A lone lysine lies among the leucines, isoleucines and prolines that cover one face of the target, the epsilon chain of a sodium-specific ATP synthase from Thermosediminibacteraceae. Against this face sits a helical minibinder of 93 residues.

Target: MTFRFIMFSPSGSVEHDVTKLILPGLEGDIGVLARHAPEIIALRAGRLKVLGNDFEEYYSVGTGLVKVLPRETTVITEYFKRDGA

Starting binder: QKEERKKEREKRRKRFRALFIELLKSRGVSEEEIENLADSVFDHVFKVYEGFLEHLDKNYDEKDDEEPKELARKFMRALAEIVADFIEEQRKQ

Backbone model:
């Protein structure tokens, strides 16, 4: 089951339909799946992992805030960069 | 010096909280809804804001027309919009 992932910084944005996120939460890594209960999560600087049906991507992110909804997760962060093409 | 820095941070935290609450109210968030937000949510938002300020301090280009104060205010508004949108989505449940 997929959900929408959207990430913003002052310099740009990305969007994906994804199956799982692994977020660098303030108190440890947090996994997000579809139908995850509504939640606000604080990000620390770290690596954010994005999984889709047939792909995976990694991002370096700064501190940020995550709005989790059952079908949509939105990240706002001070910066992000896609790792390892 | 640690004691003074902790007191200064606490002053900034309180000022940020007051401004952030006013931004939520301007988006139509009620006093009751604000009271229902966990203190941990506010603390997370403040830490994110602090991180952005550190980013600006390291990366501000003096050739930009926009002052660091204006950029910080825009970011605080974006944080408030994320939280207000979350609250609005909760209302639809």
């Amino acid at each position: 089951m997929t959900f929408r992932f959207i990430m913003f910084s002052p310099s740009g944005s990305v969007e994906h339909d994804v199956t799982k996120l692994i977020l660098p939460g303030l108190e440890g890594d947090i996994g997000v799946l579809a139908r995850h209960a509504p939640e606000i999560i604080a990000l620390r600087a770290g690596r954010l992992k994005v999984l889709g049906n047939d792909f995976e991507e990694y991002y370096s992110v700064g501190t940020g805030l995550v709005k989790v909804l059952p079908r949509e997760t939105t990240v706002i962060t001070e910066y992000f960069k896609r790792d390892g093409a | 010096q640690k004691e003074e820095r902790k007191k200064e941070r606490e002053k900034r935290r309180k000022r940020f909280r007051a401004l952030f609450i006013e931004l939520l109210k301007s988006r139509g968030v009620s006093e009751e809804e604000i009271e229902n937000l966990a203190d941990s949510v506010f603390d997370h938002v403040f830490k994110v804001y602090e991180g952005f300020l550190e980013h600006l301090d390291k990366n501000y280009d003096e050739k930009d027309d926009e002052e660091p104060k204006e950029l910080a205010r825009k970011f605080m508004r974006a944080l408030a919009e994320i939280v207000a949108d979350f609250i609005e989505e909760q209302r639809k449940q």

Nothing here is measured in a lab: every structure is computed, and every effect is judged from a model's assessment of the interface.

The binder meets the target with its third helix, from His44 to His55, and its fourth, from Phe75 to Glu89. The lysine is target Lys67, on a strand with Leu65 and Leu69. Each round edits the best binder so far, called the parent, and compares the variant with it.

Round 1 changes alanine 78 to methionine, in the fourth helix. Per the model, binding moves upward. The alanine only grazes target Ile76, whereas methionine rests against both Ile76 and Phe8. A longer, flexible nonpolar side chain seems to fill space that a methyl group leaves empty. Met78 is carried forward.

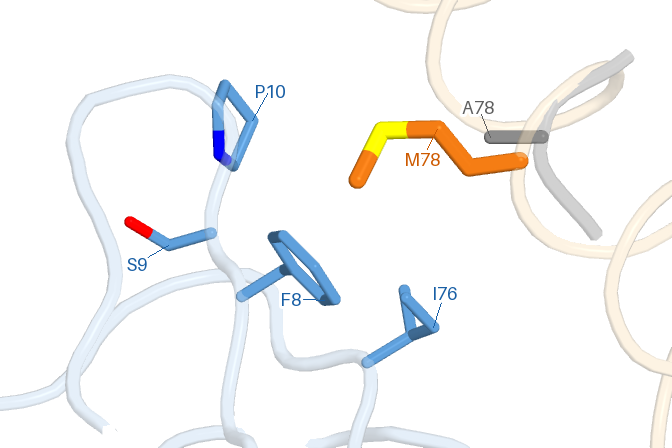
Alanine 78 to methionine near target Phe8 and Ile76, with the old side chain gray, the new one orange and target residues blue. In every panel, a dashed line is a polar contact in that particular model; the description keeps to bonds found in a majority of the models.

In round 2 the binder is modified by changing phenylalanine 86 to glutamate, also in the fourth helix, and its predicted affinity falls sharply. The ring lies against target Pro38, Glu39, Ile40 and Lys67, but with glutamate the model cannot place the binder reliably. Burying a charge beside proline and isoleucine is likely costly, even with a lysine nearby. The parent stays.

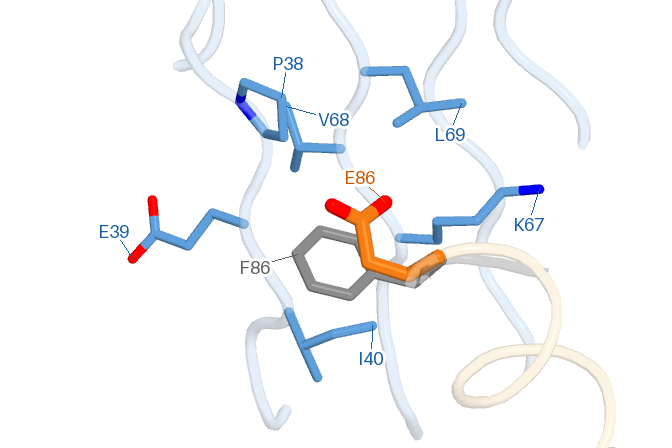
Phenylalanine 86 to glutamate, laid onto the parent's pose, near target Pro38, Glu39, Ile40 and Lys67.

Changing phenylalanine 86 to valine, in round 3, probably improves binding in the model. Valine touches the same target residues as the ring. Elsewhere, binder His44 gains a hydrogen bond to the backbone of target Gly64, and binder His55 and Val83 reach target Pro10 and Ile40 respectively, although binder Phe52 leaves target Glu78. The smaller nonpolar group may let both helices settle better. Val86 is kept.

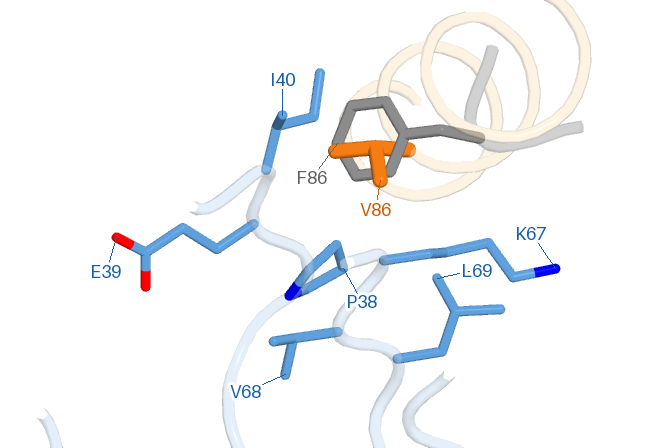
Phenylalanine 86 to valine near target Pro38, Glu39, Ile40 and Lys67.

With valine 45 to alanine and lysine 47 to tryptophan introduced in round 4, predicted affinity holds steady. In the third helix, position 45 loses its hold on target Leu65, and position 47 trades target Thr63 for Leu26. The hydrogen bond from binder His44 also disappears. Gains and losses may cancel, but the edits cannot be judged separately. Neither is kept.

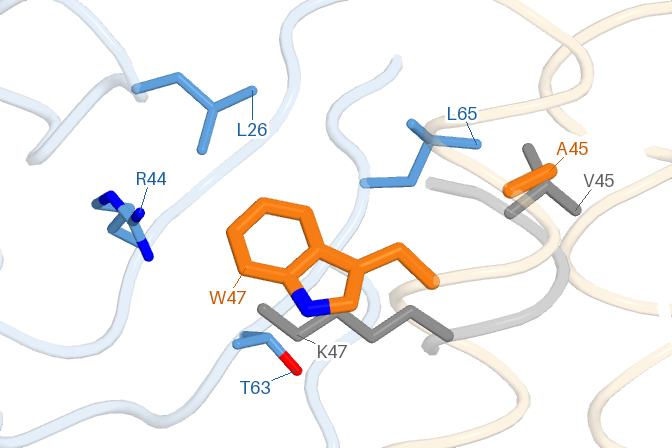
Valine 45 to alanine and lysine 47 to tryptophan near target Leu26, Thr63 and Leu65.

The histidine 44 to glutamine variant of round 5 is predicted to bind worse. Glutamine still touches target Leu26 and Ala42 but makes no hydrogen bond to the Gly64 backbone, and binder His55 and Gln90 lose contacts too. The rigid ring may position this part of the third helix better, though round 4 suggests that the bond alone is not decisive. His44 stays.

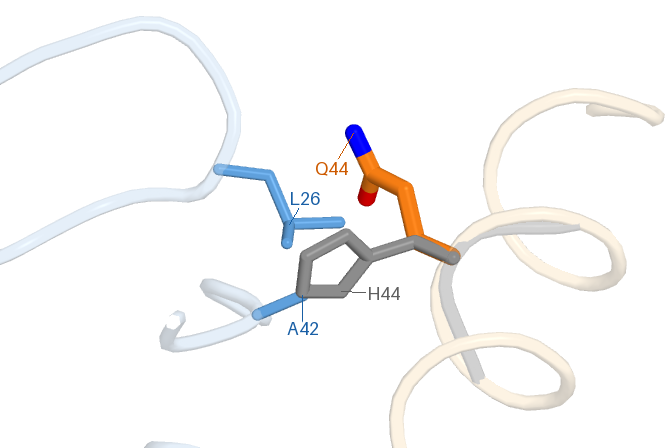
Histidine 44 to glutamine near target Leu26 and Ala42, with the old binder laid onto the new pose.

There is reason to expect that round 6, methionine 78 to leucine with valine 83 to alanine, makes binding weaker. Leucine retains the contact with target Ile76, but alanine hardly reaches target Ile40, and binder Val86 slips off target Lys67. Thinner packing along the fourth helix is a plausible cause, although either edit could be responsible. Both are dropped.

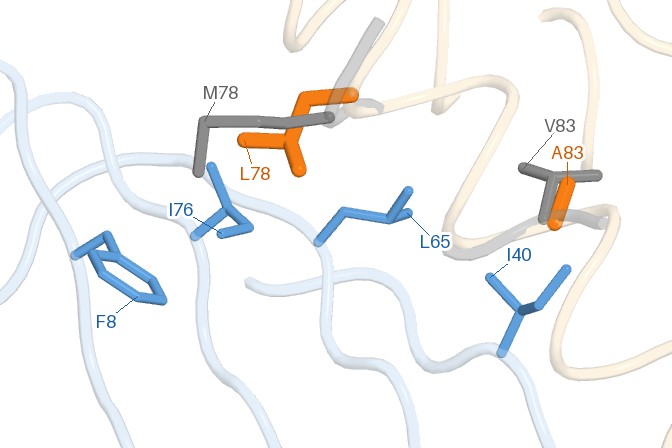
Methionine 78 to leucine and valine 83 to alanine near target Ile40 and Ile76.

Round 7 changes phenylalanine 75 to tryptophan, and modelled binding moves upward. Phenylalanine touches just target Ile76, while the larger ring also covers Ser9 and Pro10. Binder Phe52 now settles against target Ile76, Thr77 and Glu78. Aromatic faces pack well on proline, and the extra bulk apparently helps both helices close over this patch. Trp75 joins the parent.

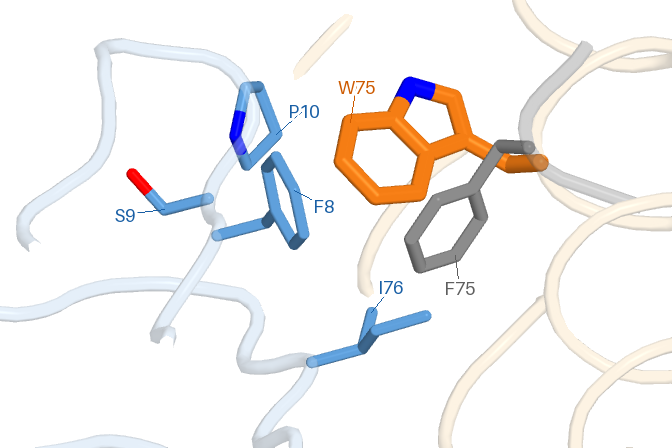
Phenylalanine 75 to tryptophan near target Phe8, Ser9, Pro10 and Ile76.

Through tyrosine 60 to isoleucine and isoleucine 82 to leucine, round 8 modifies the binder again, and its computed affinity holds steady. Position 60, in a loop, has no lasting contact with the target either way. At position 82, in the fourth helix, leucine meets target Leu65, Lys67 and Ile76 just as isoleucine does, consistent with an even exchange. The parent is unchanged.

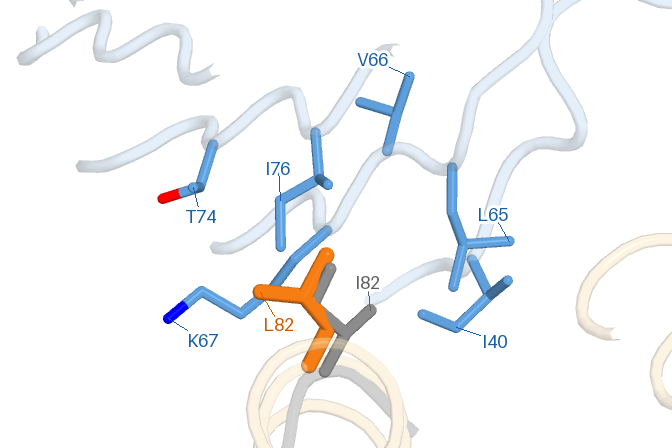
Isoleucine 82 to leucine near target Leu65, Lys67 and Ile76.

Valine 48 to isoleucine with glutamate 89 to arginine, in round 9, probably impairs binding severely, according to the model. Isoleucine adds target Leu65 to valine's contacts with Thr63 and Gly64. Arginine keeps target Pro38 and Leu69 but loses Pro70, and binder Gln90 leaves Pro38. Crowding at position 48 or the reversed charge at 89 could be to blame. Neither edit is kept.

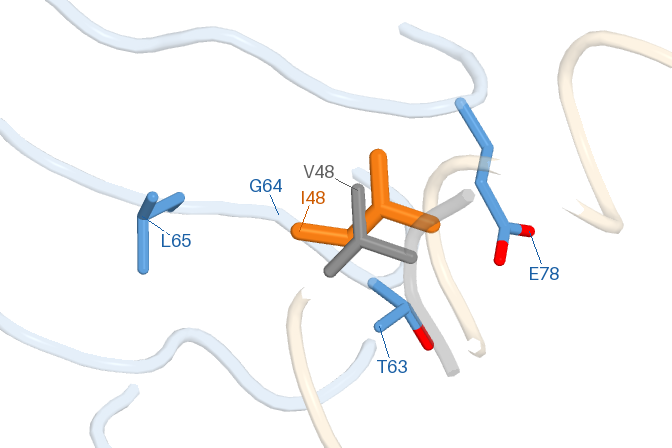
Valine 48 to isoleucine near target Thr63, Gly64 and Leu65.

With histidine 55 to tyrosine introduced in round 10, predicted affinity stays level. Either ring, projecting from the third helix, lies against target Pro10, and the larger one finds no new partner. His55 remains.

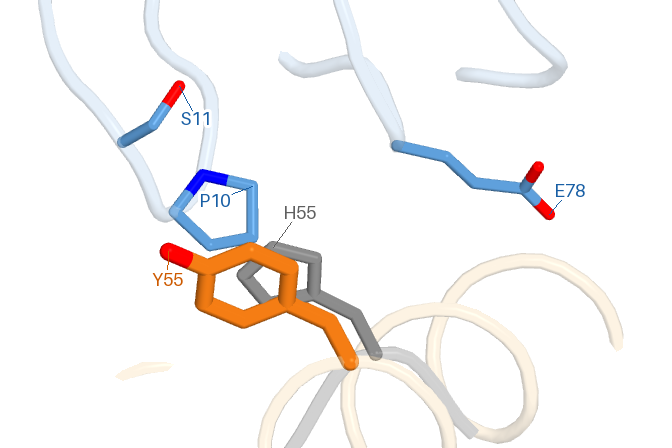
Histidine 55 to tyrosine near target Pro10, Ser11 and Glu78.

The valine 86 to serine variant of round 11 is predicted to bind far worse. Valine nestles among target Pro38, Glu39, Ile40 and Lys67, whereas serine yields no dependable model of the complex. A small polar group presumably cannot replace that nonpolar packing. Valine stays.

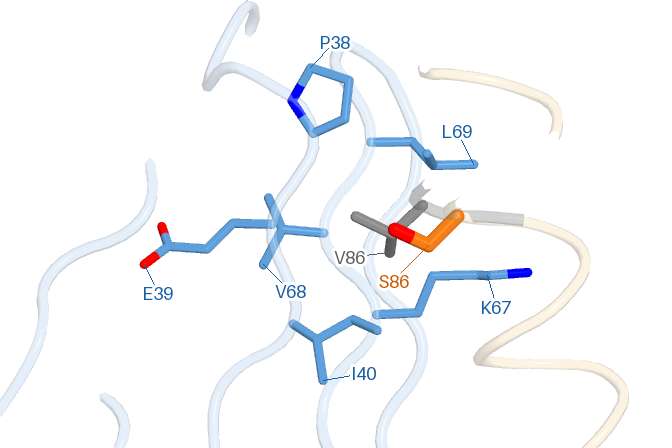
Valine 86 to serine near target Pro38, Glu39, Ile40 and Lys67.

Round 12, valine 86 to alanine, can be expected to make binding much weaker. Again the model finds no convincing placement. Alanine is nonpolar, so serine's hydroxyl is probably not the whole problem: the side chain also seems to need enough bulk to fill the space by target Pro38 and Ile40. The edit is dropped.

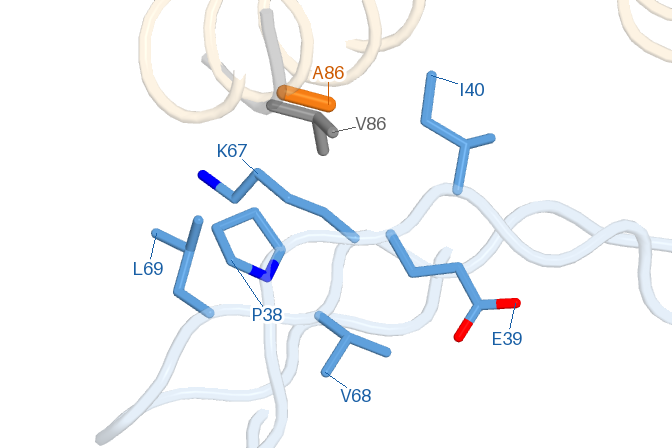
Valine 86 to alanine near target Pro38, Glu39, Ile40 and Lys67.

Round 13 changes valine 86 to lysine, and per the model, binding moves steeply downward. The arrangement of the complex becomes uncertain. Lysine has ample length, but it would bring a charge into a snug spot beside target Lys67, and nearby Glu39 apparently does not compensate. The parent keeps Val86.

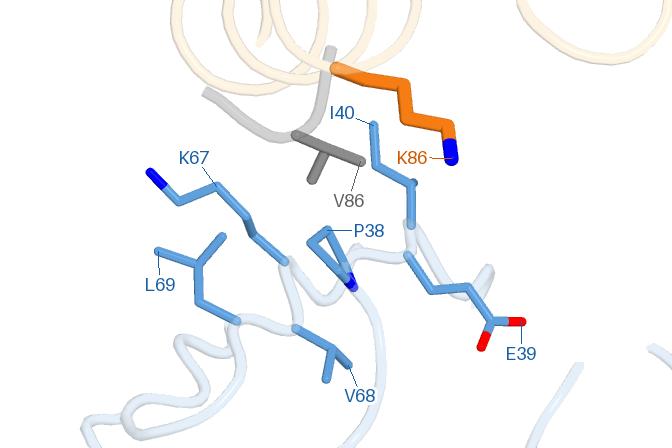
Valine 86 to lysine near target Pro38, Glu39, Ile40 and Lys67.

In round 14 the binder is modified by isoleucine 82 to glutamine, and its predicted affinity holds steady. Glutamine still leans on target Lys67 and Ile76, and replaces the packing on Leu65 with hydrogen bonds to the backbones of Leu65 and Thr74. These bonds may repay the cost of burying an amide, which would explain why a polar group is tolerated. Ile82 stays.

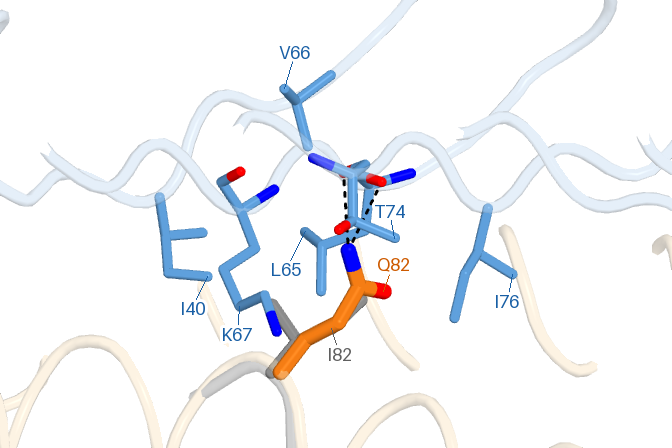
Isoleucine 82 to glutamine near target Leu65, Lys67, Thr74 and Ile76.

Glutamate 89 to isoleucine, in round 15, is predicted to impair binding greatly. Glutamate spans target Pro38, Leu69 and Pro70, but isoleucine reaches only Leu69. Binder Gln90 and Gln93 also leave Pro38, and binder Val86 leaves Lys67. The end of the fourth helix appears to loosen despite the more hydrophobic side chain. The edit is discarded.

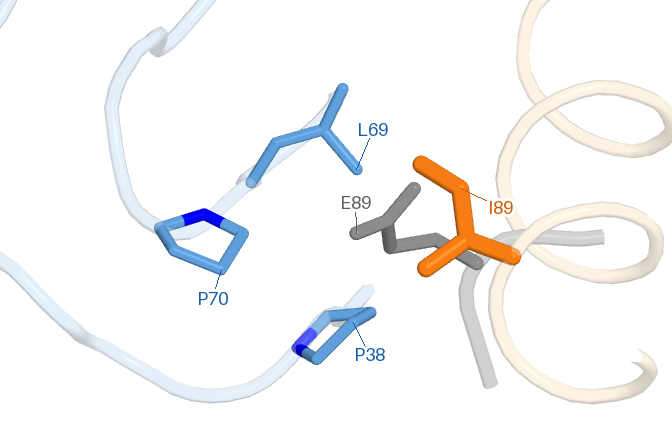
Glutamate 89 to isoleucine near target Pro38, Leu69 and Pro70.

With glutamate 89 to lysine introduced in round 16, computed affinity falls a long way. Like arginine, lysine holds target Pro38 and Leu69 but misses Pro70, and binder Gln90 leaves Pro38. Every replacement tried here removes a negative charge, which may matter near target Lys67, but glutamate shows no salt bridge, so the contacts do not fully explain so large a loss. Glu89 stays.

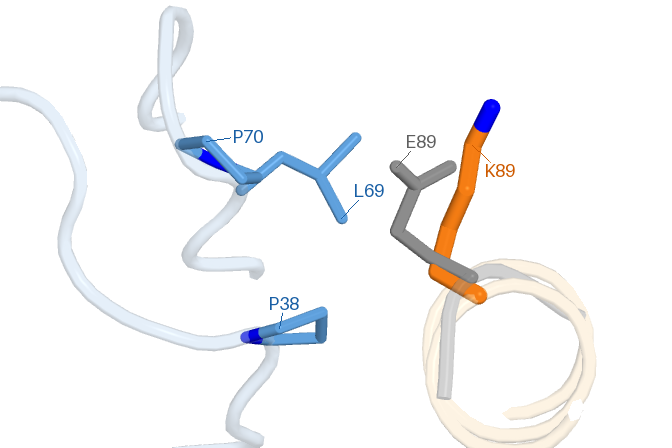
Glutamate 89 to lysine near target Pro38, Leu69 and Pro70.

The phenylalanine 52 to glutamate variant of round 17 is expected to bind far worse. From the third helix, the ring covers target Pro10, Ile76, Thr77 and Glu78, while glutamate touches only Pro10. Lost nonpolar packing and repulsion from target Glu78 probably both contribute. The parent stands.

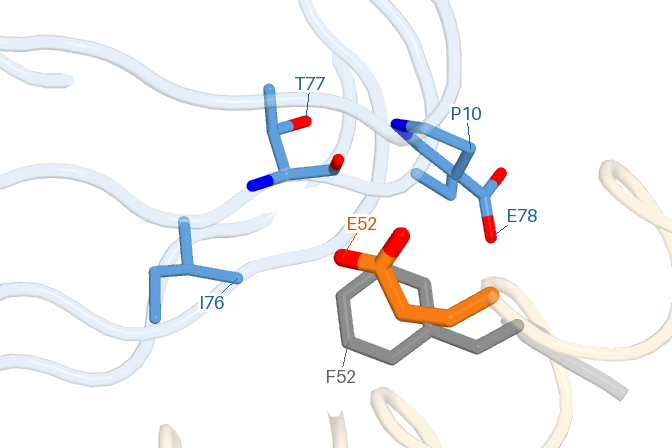
Phenylalanine 52 to glutamate near target Pro10, Ile76, Thr77 and Glu78.

There is reason to expect that round 18, phenylalanine 52 to methionine with valine 83 to isoleucine, makes binding stronger. Methionine keeps target Pro10, Ile76 and Glu78, giving up Thr77, and isoleucine sits on target Ile40 as valine does. Binder Lys47 and Leu79 gain contacts with target Thr63 and Ile76 respectively. The fit may be closer overall, but neither edit can take the credit alone. Both are carried forward.

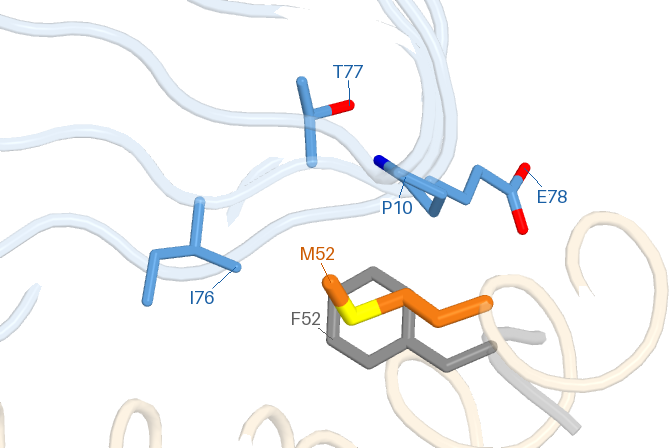
Phenylalanine 52 to methionine near target Pro10, Ile76, Thr77 and Glu78.

Round 19 pairs valine 41 to leucine with isoleucine 82 to leucine, and modelled binding moves upward. Position 41, in the third helix, goes from no stable contact to brushing target Ile40 and Leu65. Leu82 adds target Thr74 to its contacts with Leu65, Lys67 and Ile76, while binder Leu56 reaches target Pro10 and binder Ile83 reaches Leu65. Leu82 brings no evident gain in round 8, so the benefit may come from Leu41 or from the combination in this newer parent. Both edits are kept.

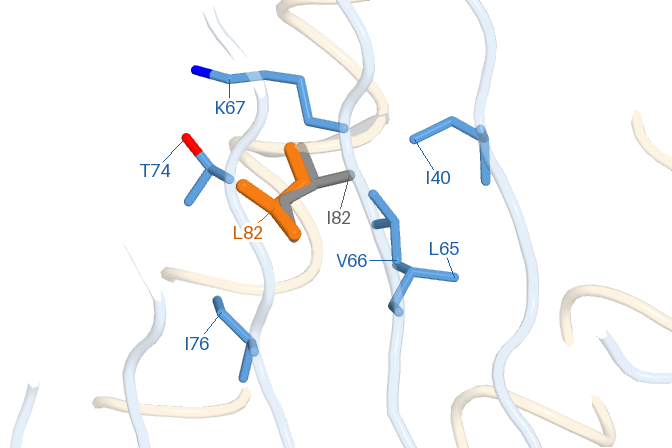
Isoleucine 82 to leucine near target Leu65, Lys67, Thr74 and Ile76.

This variant is the best overall. It carries Leu41, Met52, Trp75, Met78, Leu82, Ile83 and Val86, its interface is modelled with confidence, and it is predicted to bind far better than the starting design.

Final binder: QKEERKKEREKRRKRFRALFIELLKSRGVSEEEIENLADSLFDHVFKVYEGMLEHLDKNYDEKDDEEPKELARKWMRMLAELIADVIEEQRKQ

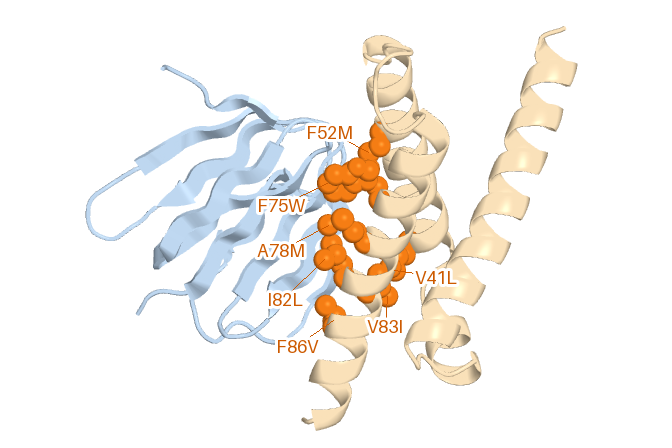
The whole final complex, with the target pale blue, the binder pale orange and side chains that differ from the start as orange spheres.

The predictions favor a binder that covers the target's strands with well-fitted nonpolar side chains. Binder position 86, against target Pro38 and Ile40, does best with valine and accepts phenylalanine. Around target Phe8, Pro10 and Ile76, the model favors tryptophan at binder position 75, methionine at 78, and methionine or phenylalanine at 52. Binder position 82 takes leucine, isoleucine or a glutamine that bonds to the target backbone. Isoleucine at 83 and leucine at 41 suit target Ile40 and Leu65, though each is tested only alongside another edit.

The predictions also favor keeping certain polar residues. In the final model, binder His44 hydrogen-bonds to the backbones of target Leu43 and Gly64, binder Glu89 rests on target Pro38 and Leu69, and binder Gln90 bonds to the Pro38 backbone. Binder Asp85, never edited, forms a salt bridge with target Lys67. What the model disfavors most is a tiny or charged side chain at binder position 86, an acid at 52, and a basic or hydrophobic replacement for the glutamate at 89.